Side-chain replacements in a nanobody directed at a RelE/ParE family toxin

The target is a bacterial type II toxin-antitoxin system toxin of the RelE/ParE family.

Target sequence: MSAATPQVIYTRRFERALEALIDHYDAIHHLHPDAGSRALDLLTVVQHKLPALLAAQPRIGRRVALNVSQSQAEIAWLSRLAPLTAGRRLEAREWLVEGFWILYHRTPTVLYVASARNEREASYR

Starting nanobody, numbered sequentially along the chain: QVQLQESGGGLVQAGGSLRLSCAVSGSIFSNYEMGWYRQAPGKQREFVASITVRGTTNYRDSVKGRFTISRDNAKNTVYLQMNSLKPEDTAVYYCNALNVSRYPDIDDLAYWGQGTQVTVSS

The predicted pose of the binder on its target:
């Protein structure tokens, strides 16, 4: 039986990651003529696609290790979510949408969007 | 710092009732979705009930119709009314707060109380 639709919450860290990506595209637009359309794609994903789709399909992303993108202090804070996962490991997932990896943490009732990166970047901001 | 304090646990006969309370201090109560979880010895902590800021409730199937979660925003308190208790309900019950405000910081996502024991004798 399906769980209720979780609430999707953008974290402050995600907000900072988004700002850094937009600043990056602005900085390189003279060298890469598609930078503006990449920024628009990112904003479209964030505004029009992510909340509804993640709420409808909270397991759509692939599982990833917690240390892929977080400091030890951040892992300690996120560990407060771990008991919500039925005593199993804390669930971190990433989903590729429109050339961007979106990092999120899932509980049964809330889904925290934690960061984003361009598909070609090796690590989250 | 957000603090959660549970109360109301105890020993009760099967078929009886208990009301658990969880008082929240140190932050804005309306930023949090509240919930109750329980953990029996040797078992994983499991979801019991949750209530959103707007009052929408969710329940574990095995407690539907017997347990009622509610919140009193004026008292910064969440309650779990437990009726028709069964020995299988025996556990430590934990209050939980999840930050659902706009743009929460990562160090302010989740909080737990210390737990209150509920024991249901047959």
């Amino acid at each position: 039986m399906s769980a209720a639709t979780p609430q999707v919450i953008y974290t402050r860290r995600f907000e900072r990651a988004l700002e850094a990506l937009i600043d990056h595209y602005d900085a390189i637009h003279h060298l890469h003529p598609d930078a503006g359309s990449r920024a628009l794609d990112l904003l479209t994903v964030v505004q029009h696609k992510l909340p509804a789709l993640l709420a409808a399909q909270p397991r759509i992303g692939r599982r990833v290790a917690l240390n892929v993108s977080q400091s030890q202090a951040e892992i300690a804070w996120l560990s407060r979510l771990a008991p919500l996962t039925a005593g199993r490991r804390l669930e971190a997932r990433e989903w590729l949408v429109e050339g961007f990896w979106i990092l999120y943490h899932r509980t049964p009732t809330v889904l925290y969007v934690a960061s984003a990166r361009n598909e070609r970047e090796a690590s989250y901001r | 710092q957000v603090q959660l304090q549970e109360s109301g646990g105890g020993l009760v006969q099967a078929g009886g009732s208990l009301r658990l309370s969880c008082a929240v201090s140190g932050s804005i109560f309306s930023n949090y979705e509240m919930g109750w979880y329980r953990q029996a010895p040797g078992k994983q902590r499991e979801f019991v009930a949750s209530i959103t800021v707007r009052g929408t409730t969710n329940y574990r199937d095995s407690v539907k119709g017997r347990f009622t979660i509610s919140r009193d925003n004026a008292k910064n308190t969440v309650y779990l009314q437990m009726n028709s208790l069964k020995p299988e309900d025996t556990a430590v019950y934990y209050c939980n707060a999840l930050n659902v405000s706009r743009y929460p910081d990562i160090d302010d996502l989740a909080y737990w109380g210390q737990g209150t024991q509920v024991t249901v004798s047959s």

All structures and binding effects described here are computed predictions, not measurements.

Design 1. Against the target, the Tyr103Arg form is predicted to perform better than the starting nanobody. In CDR3, Tyr103 lies against target Tyr10 and Glu15, with a backbone hydrogen bond to Tyr10. Arginine gives up the Tyr10 contacts but forms a salt bridge with Glu15, and this charge pairing probably explains the gain. Elsewhere, binder Leu109 gains target Leu81, while binder Val100 loses target Gln7. This design becomes the parent.

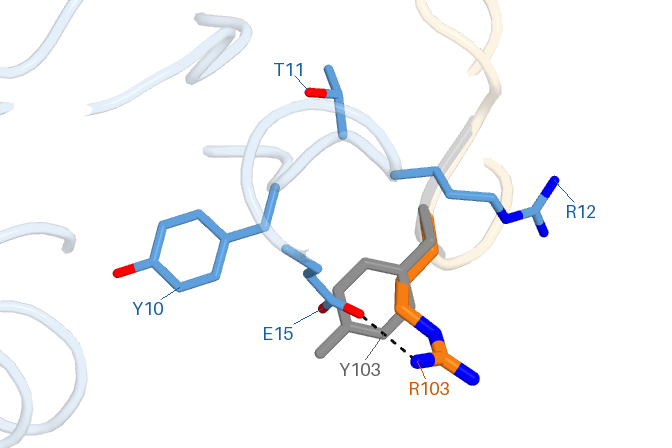
Tyr103Arg, with the old side chain in gray, the new one in orange, and target Tyr10, Thr11, Arg12 and Glu15 in blue. These views use one predicted model apiece and draw its polar contacts as dashes; only those that persist from model to model count as bonds in the text.

Design 2. The Leu109Phe variant is predicted to perform far worse than the parent. Leu109, in CDR3, fits against target Leu81 and Tyr112, whereas the variant has no reliable modelled placement. Phenylalanine is also hydrophobic, so the likely problem is the shape of its rigid ring. The parent is retained.

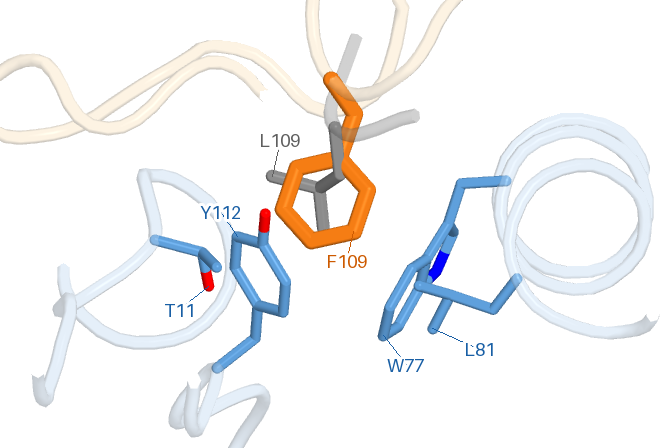
Leu109Phe with target Thr11, Trp77, Leu81 and Tyr112.

Design 3. If Asn99Tyr and Arg103Ser are made together in CDR3, binding is likely to be far poorer. In the parent, Asn99 makes a backbone hydrogen bond to target Tyr112, and Arg103 pairs with target Glu15. No dependable complex emerges for the variant. Serine cannot supply the salt bridge and tyrosine adds bulk at 99, but their effects cannot be separated.

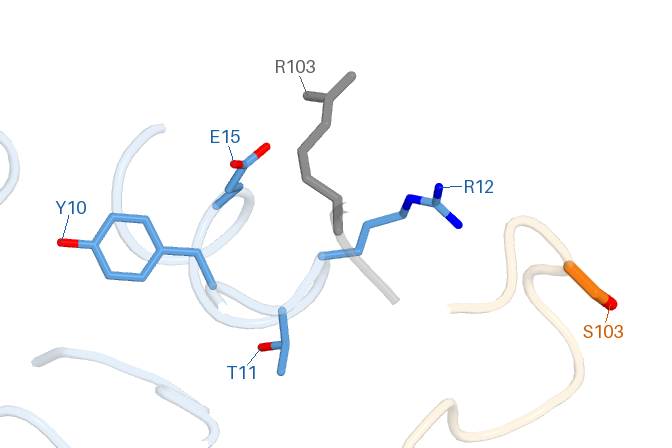
Arg103Ser, laid onto the parent's pose, with target Tyr10, Thr11, Arg12 and Glu15.

Design 4. The Leu98Ser form is expected to perform far worse than the parent. Leu98, early in CDR3, rests on a nonpolar patch formed by target Leu84 and Val110. With serine, the nanobody cannot be positioned with confidence. A small polar side chain may cover this patch poorly or give the loop too little support.

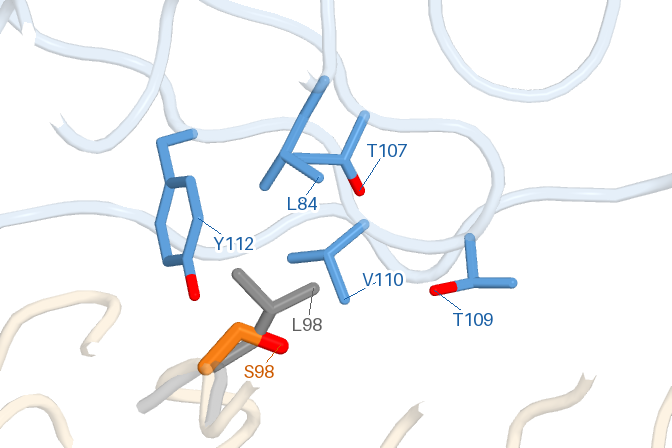
Leu98Ser, laid onto the parent's pose, with target Leu84, Thr107, Val110 and Tyr112.

Design 5. Against the target, the Pro104Gly variant is computed to perform far worse than the parent. Pro104, in CDR3, contacts target Ile9 and Tyr112 and shares a backbone hydrogen bond with target Arg12. The variant's binding mode is uncertain. Proline's ring provides both a nonpolar surface and a constrained backbone, and glycine plausibly suffers from lacking both.

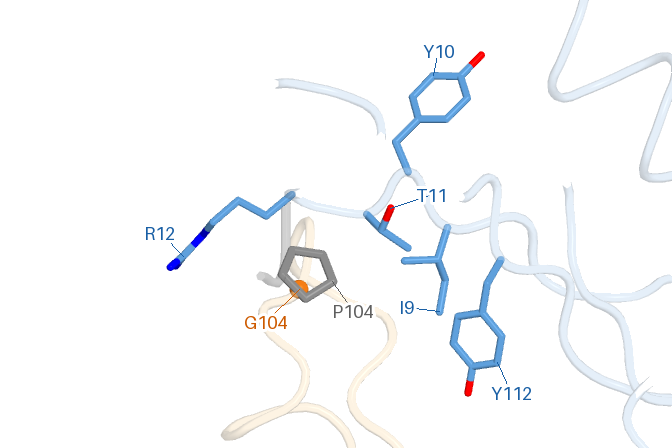
Pro104Gly with target Ile9, Thr11, Arg12 and Tyr112.

Design 6. If Ala110Val is made, binding is likely to be far poorer. Ala110, late in CDR3, sits against target Arg80 and makes a backbone hydrogen bond to it. Valine contacts target Leu81 instead, and the nanobody shifts. Binder Leu98 loses target Leu84 and Val110, and binder Asp107 loses target Trp77. The branched side chain appears too large for the original fit.

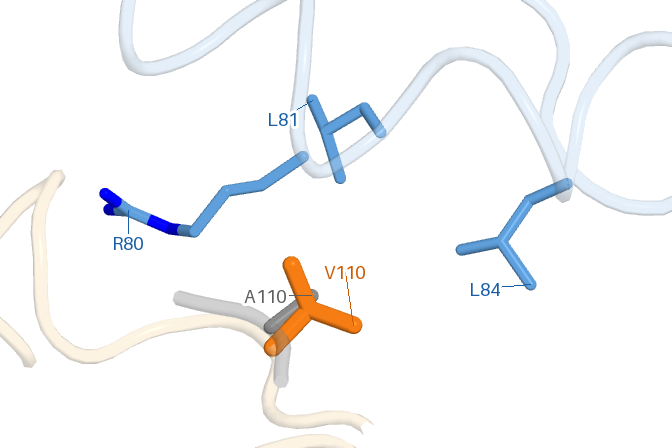
Ala110Val with target Arg80, Leu81 and Leu84.

Design 7. The form carrying Ile106Val and Leu109Ile, both in CDR3, is predicted to perform worse than the parent. Val106 keeps the contact with target Trp77 and adds Ala76. Ile109 keeps target Leu81 and Tyr112 and adds Trp77 and Arg80. Framework Gln44 gains target Ala86, while binder Asp107 loses Trp77. These mostly broader contacts do not explain the decline, which cannot be assigned to either replacement.

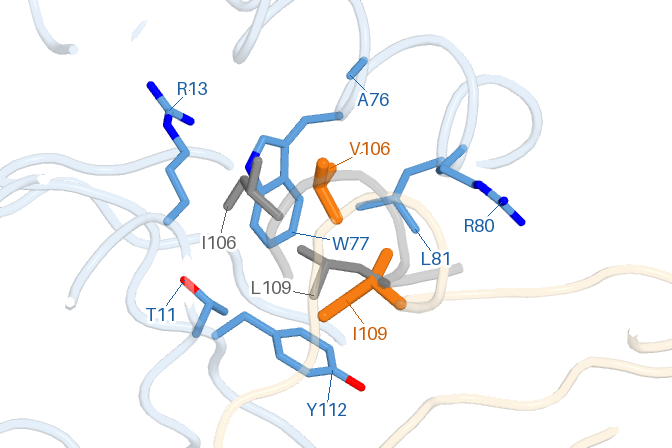
Ile106Val and Leu109Ile with target Ala76, Trp77, Arg80, Leu81 and Tyr112.

Design 8. The Glu33Lys variant is expected to perform far worse than the parent. Glu33, in CDR1, hydrogen-bonds to target Thr109. Lysine reverses the charge and forms a salt bridge with target Asp26, but with the nanobody in a different pose. The new pairing apparently does not compensate for leaving the original arrangement.

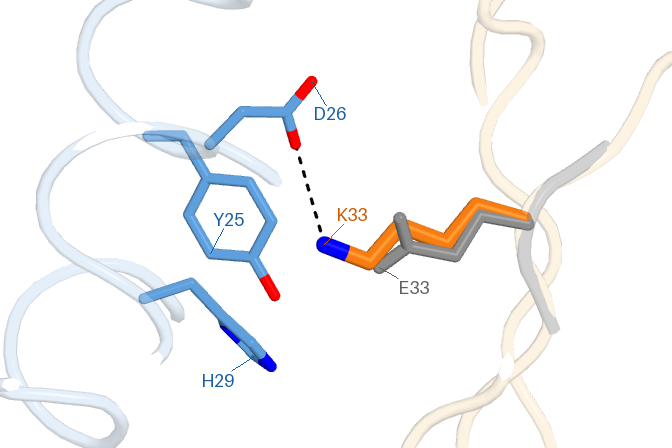
Glu33Lys, with the parent laid onto the new pose, near target Tyr25, Asp26 and His29.

Design 9. If Ser101Val is made, predicted binding is far poorer. Ser101, in CDR3, only grazes target Ile9, yet the valine variant yields no trustworthy complex. The contacts do not account for this. One possibility is that valine, which branches close to the backbone, disturbs the loop's conformation.

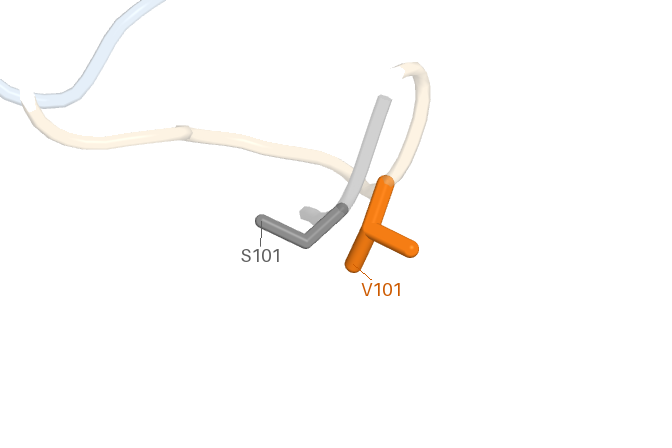
Ser101Val, with no target residue close enough to be drawn.

Design 10. Against the target, the Ala110Ile form is predicted to perform far worse than the parent. Isoleucine preserves the backbone hydrogen bond to target Arg80, but lies against Leu81 and Leu84 where alanine lies against Arg80. The nanobody again shifts, with binder Leu98 losing Leu84 and binder Leu109 losing Leu81. As with valine, the added bulk seems to displace neighbouring contacts.

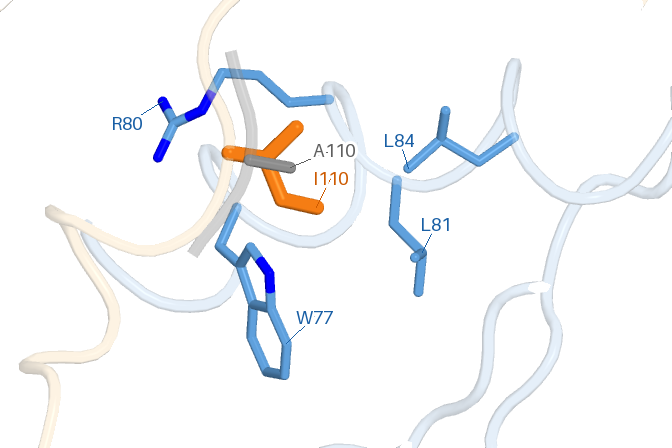
Ala110Ile with target Trp77, Arg80, Leu81 and Leu84.

Design 11. The Asn99Glu variant is computed to perform far worse than the parent, and its placement is unresolved. The parent's hydrogen bond to target Tyr112 uses the backbone, which glutamate also has, so that contact alone does not explain the result. A short, neutral side chain may suit the loop here, which would also fit Design 3.

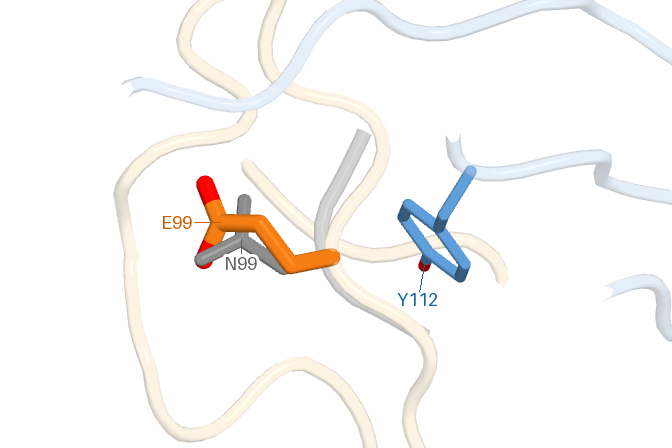
Asn99Glu, laid onto the parent's pose, with target Tyr112.

Design 12. If Ile106Ser and Tyr111Trp are made together in CDR3, binding is likely to be better. Serine keeps isoleucine's contact with target Trp77. Tyr111 only brushes target Arg80, whereas tryptophan lies against it. Binder Pro104 gains target Thr11, and binder Leu98 loosens from target Leu84. A broad aromatic ring is a good partner for arginine and may contribute, but neither replacement is tested alone. Both are carried forward in the new parent.

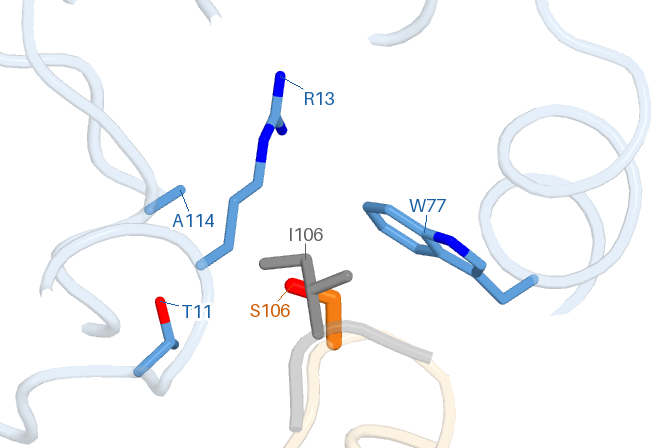
Ile106Ser with target Thr11, Arg13, Trp77 and Ala114.

Design 13. The form combining Asn96Asp and Pro104Leu is expected to perform far worse than the parent, with no well-defined complex. Asn96, at the base of CDR3, has only marginal contact with target Leu84, while Pro104 now sits among target Ile9, Thr11 and Tyr112. Aspartate brings a charge near a nonpolar residue, and leucine removes proline's backbone constraint. Either could be responsible.

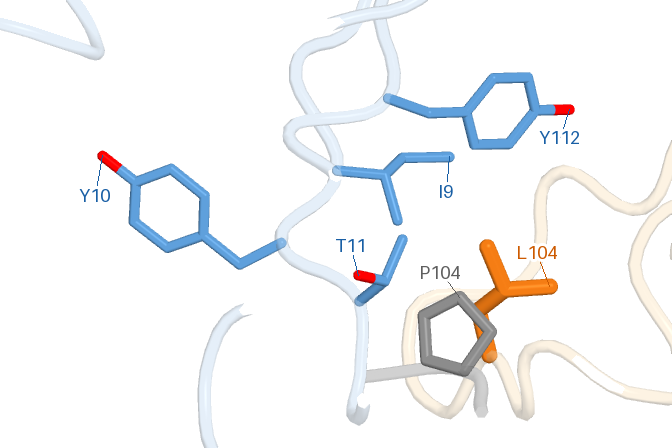
Pro104Leu with target Ile9, Tyr10, Thr11 and Tyr112.

Design 14. The variant with Ser106Phe and Asp107Ile is predicted to perform far worse than the parent. Both original CDR3 residues touch target Trp77, and Asp107 also makes a backbone hydrogen bond to target Arg80. No convincing pose is found for the variant. Two bulky hydrophobic groups may crowd Trp77, or the loop may need the aspartate's charge.

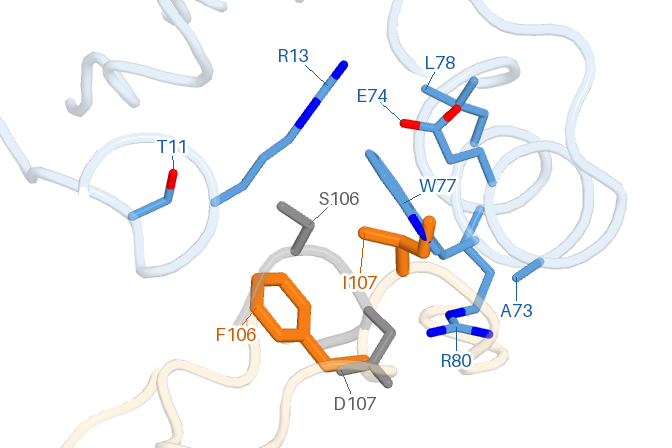
Ser106Phe and Asp107Ile, laid onto the parent's pose, with target Arg13, Glu74, Trp77 and Arg80.

Design 15. If Pro104Gln and Ser106Glu are made, binding is likely to be far poorer. Gln104 keeps the backbone hydrogen bond with target Arg12 but loses proline's contacts with Ile9, Thr11 and Tyr112. Glu106 keeps target Trp77, reaches Arg13 and forms a salt bridge with Arg16. Binder Arg103 and Ala110 lose their packing against target Glu15 and Arg80, respectively. The losses seem to outweigh the new charge pair, consistent with Design 5, although glutamate's own effect is unknown.

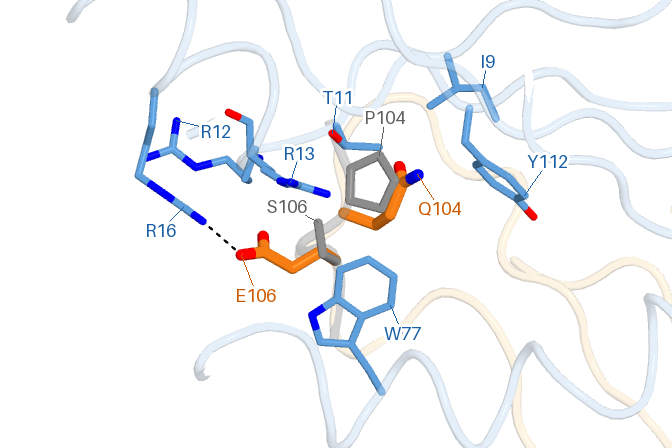
Pro104Gln and Ser106Glu with target Ile9, Arg12, Arg13, Arg16, Trp77 and Tyr112.

Design 16. Against the target, the Asp108Gly form is computed to perform far worse than the parent. Asp108, in CDR3, makes only glancing contact with target Arg80, which does not explain why the variant cannot be placed reliably. Glycine may loosen the loop or remove a useful negative charge near the arginine.

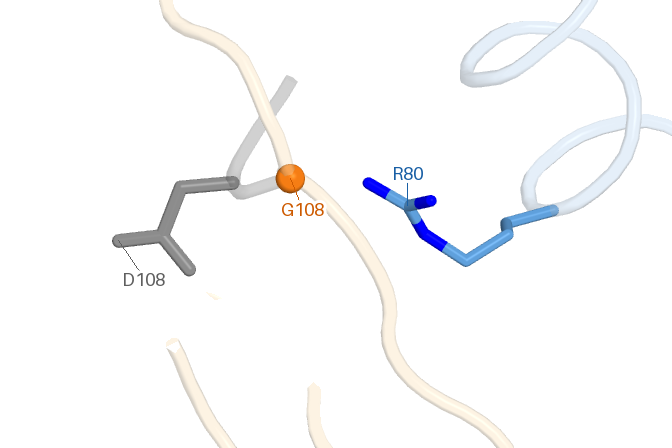
Asp108Gly, laid onto the parent's pose, with target Arg80.

Design 17. The variant with Asn99Lys and Ser106Gly is expected to perform far worse than the parent. The original residues engage target Tyr112 and Trp77, respectively, and the variant gives no credible binding mode. Lysine, like tyrosine and glutamate, is larger than asparagine and may fit poorly at 99. Added flexibility from glycine could also contribute.

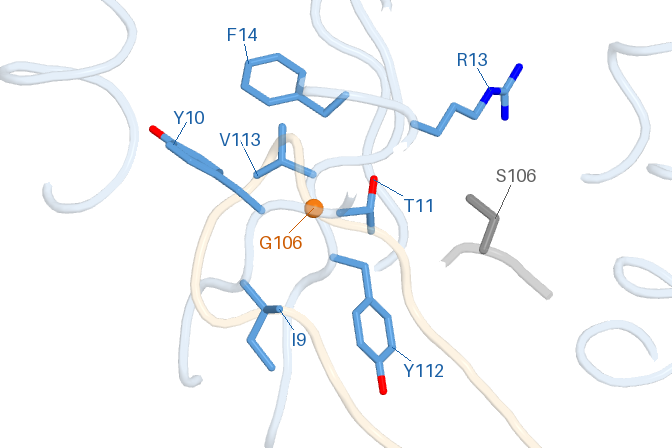
Ser106Gly, laid onto the parent's pose, with target Thr11, Arg13, Phe14 and Tyr112.

Design 18. If Leu98Val and Leu109Val are made, predicted binding is far poorer. Val98 settles against target Leu84 and Val110, which Leu98 only skims in this parent. Val109 keeps target Leu81 and Tyr112 and adds a backbone hydrogen bond to Tyr112. Binder Glu33, however, loses its hydrogen bond to target Thr109. That loss may matter, but the local contacts do not explain so large a decline.

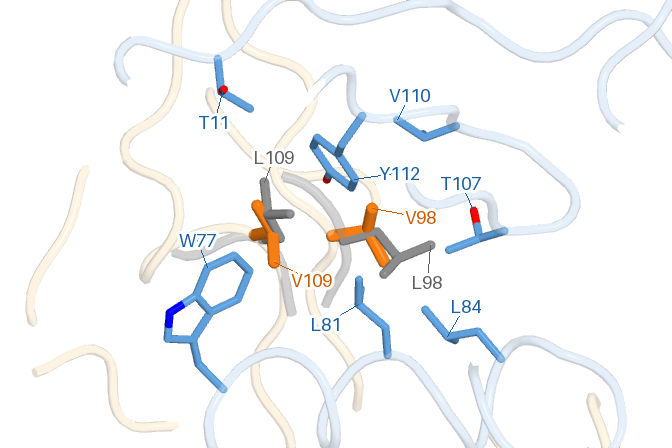
Leu98Val and Leu109Val with target Leu81, Leu84, Val110 and Tyr112.

Design 12 is the best overall. It carries Tyr103Arg, Ile106Ser and Tyr111Trp, has a confidently modelled interface, and is predicted to bind far better than the starting nanobody.

Final sequence: QVQLQESGGGLVQAGGSLRLSCAVSGSIFSNYEMGWYRQAPGKQREFVASITVRGTTNYRDSVKGRFTISRDNAKNTVYLQMNSLKPEDTAVYYCNALNVSRRPDSDDLAWWGQGTQVTVSS

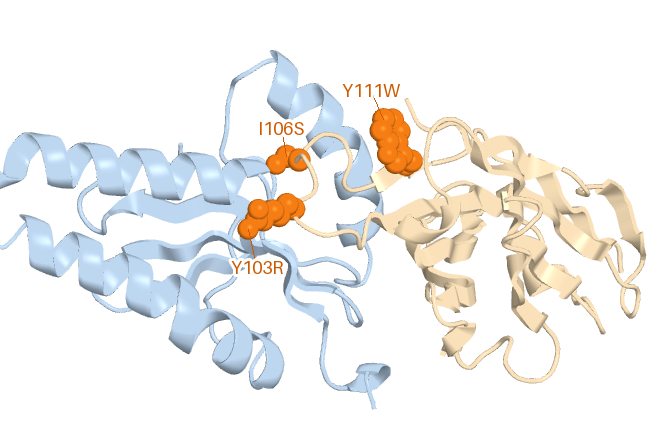
The final complex, with the target in pale blue, the binder in pale orange, and side chains that differ from the start as orange spheres.

The predictions favor a binder whose CDR3 spans two parts of the target. Along target residues 7 to 15, they favor arginine at binder position 103 to pair with Glu15, and proline at 104 to fit against Ile9, Thr11 and nearby Tyr112. In the final model, binder Asp105 also forms a salt bridge with target Arg12, and binder Val100 covers target Ile9 and Val110.

Along the target helix from Trp77 to Leu84, the preferred binder residues are leucine at 109 against Leu81, a small alanine at 110 against Arg80, and the combination of serine at 106 with tryptophan at 111. Framework Tyr37, Arg45 and Trp112 extend the interface over target Pro83 and Leu84, although they are never varied. Binder Glu33 is best kept as the hydrogen-bond partner of target Thr109.

The predictions disfavor branched bulk at binder position 110, an aromatic ring at 109, a positive charge at 33, a small polar residue at 98, and the tested replacements of Asn99 and Pro104. Ser101 and Asp108 are also worth retaining despite their slight contact, possibly because they shape the loop. New contacts, even salt bridges, bring no predicted gain in the designs where the nanobody moves from its established pose.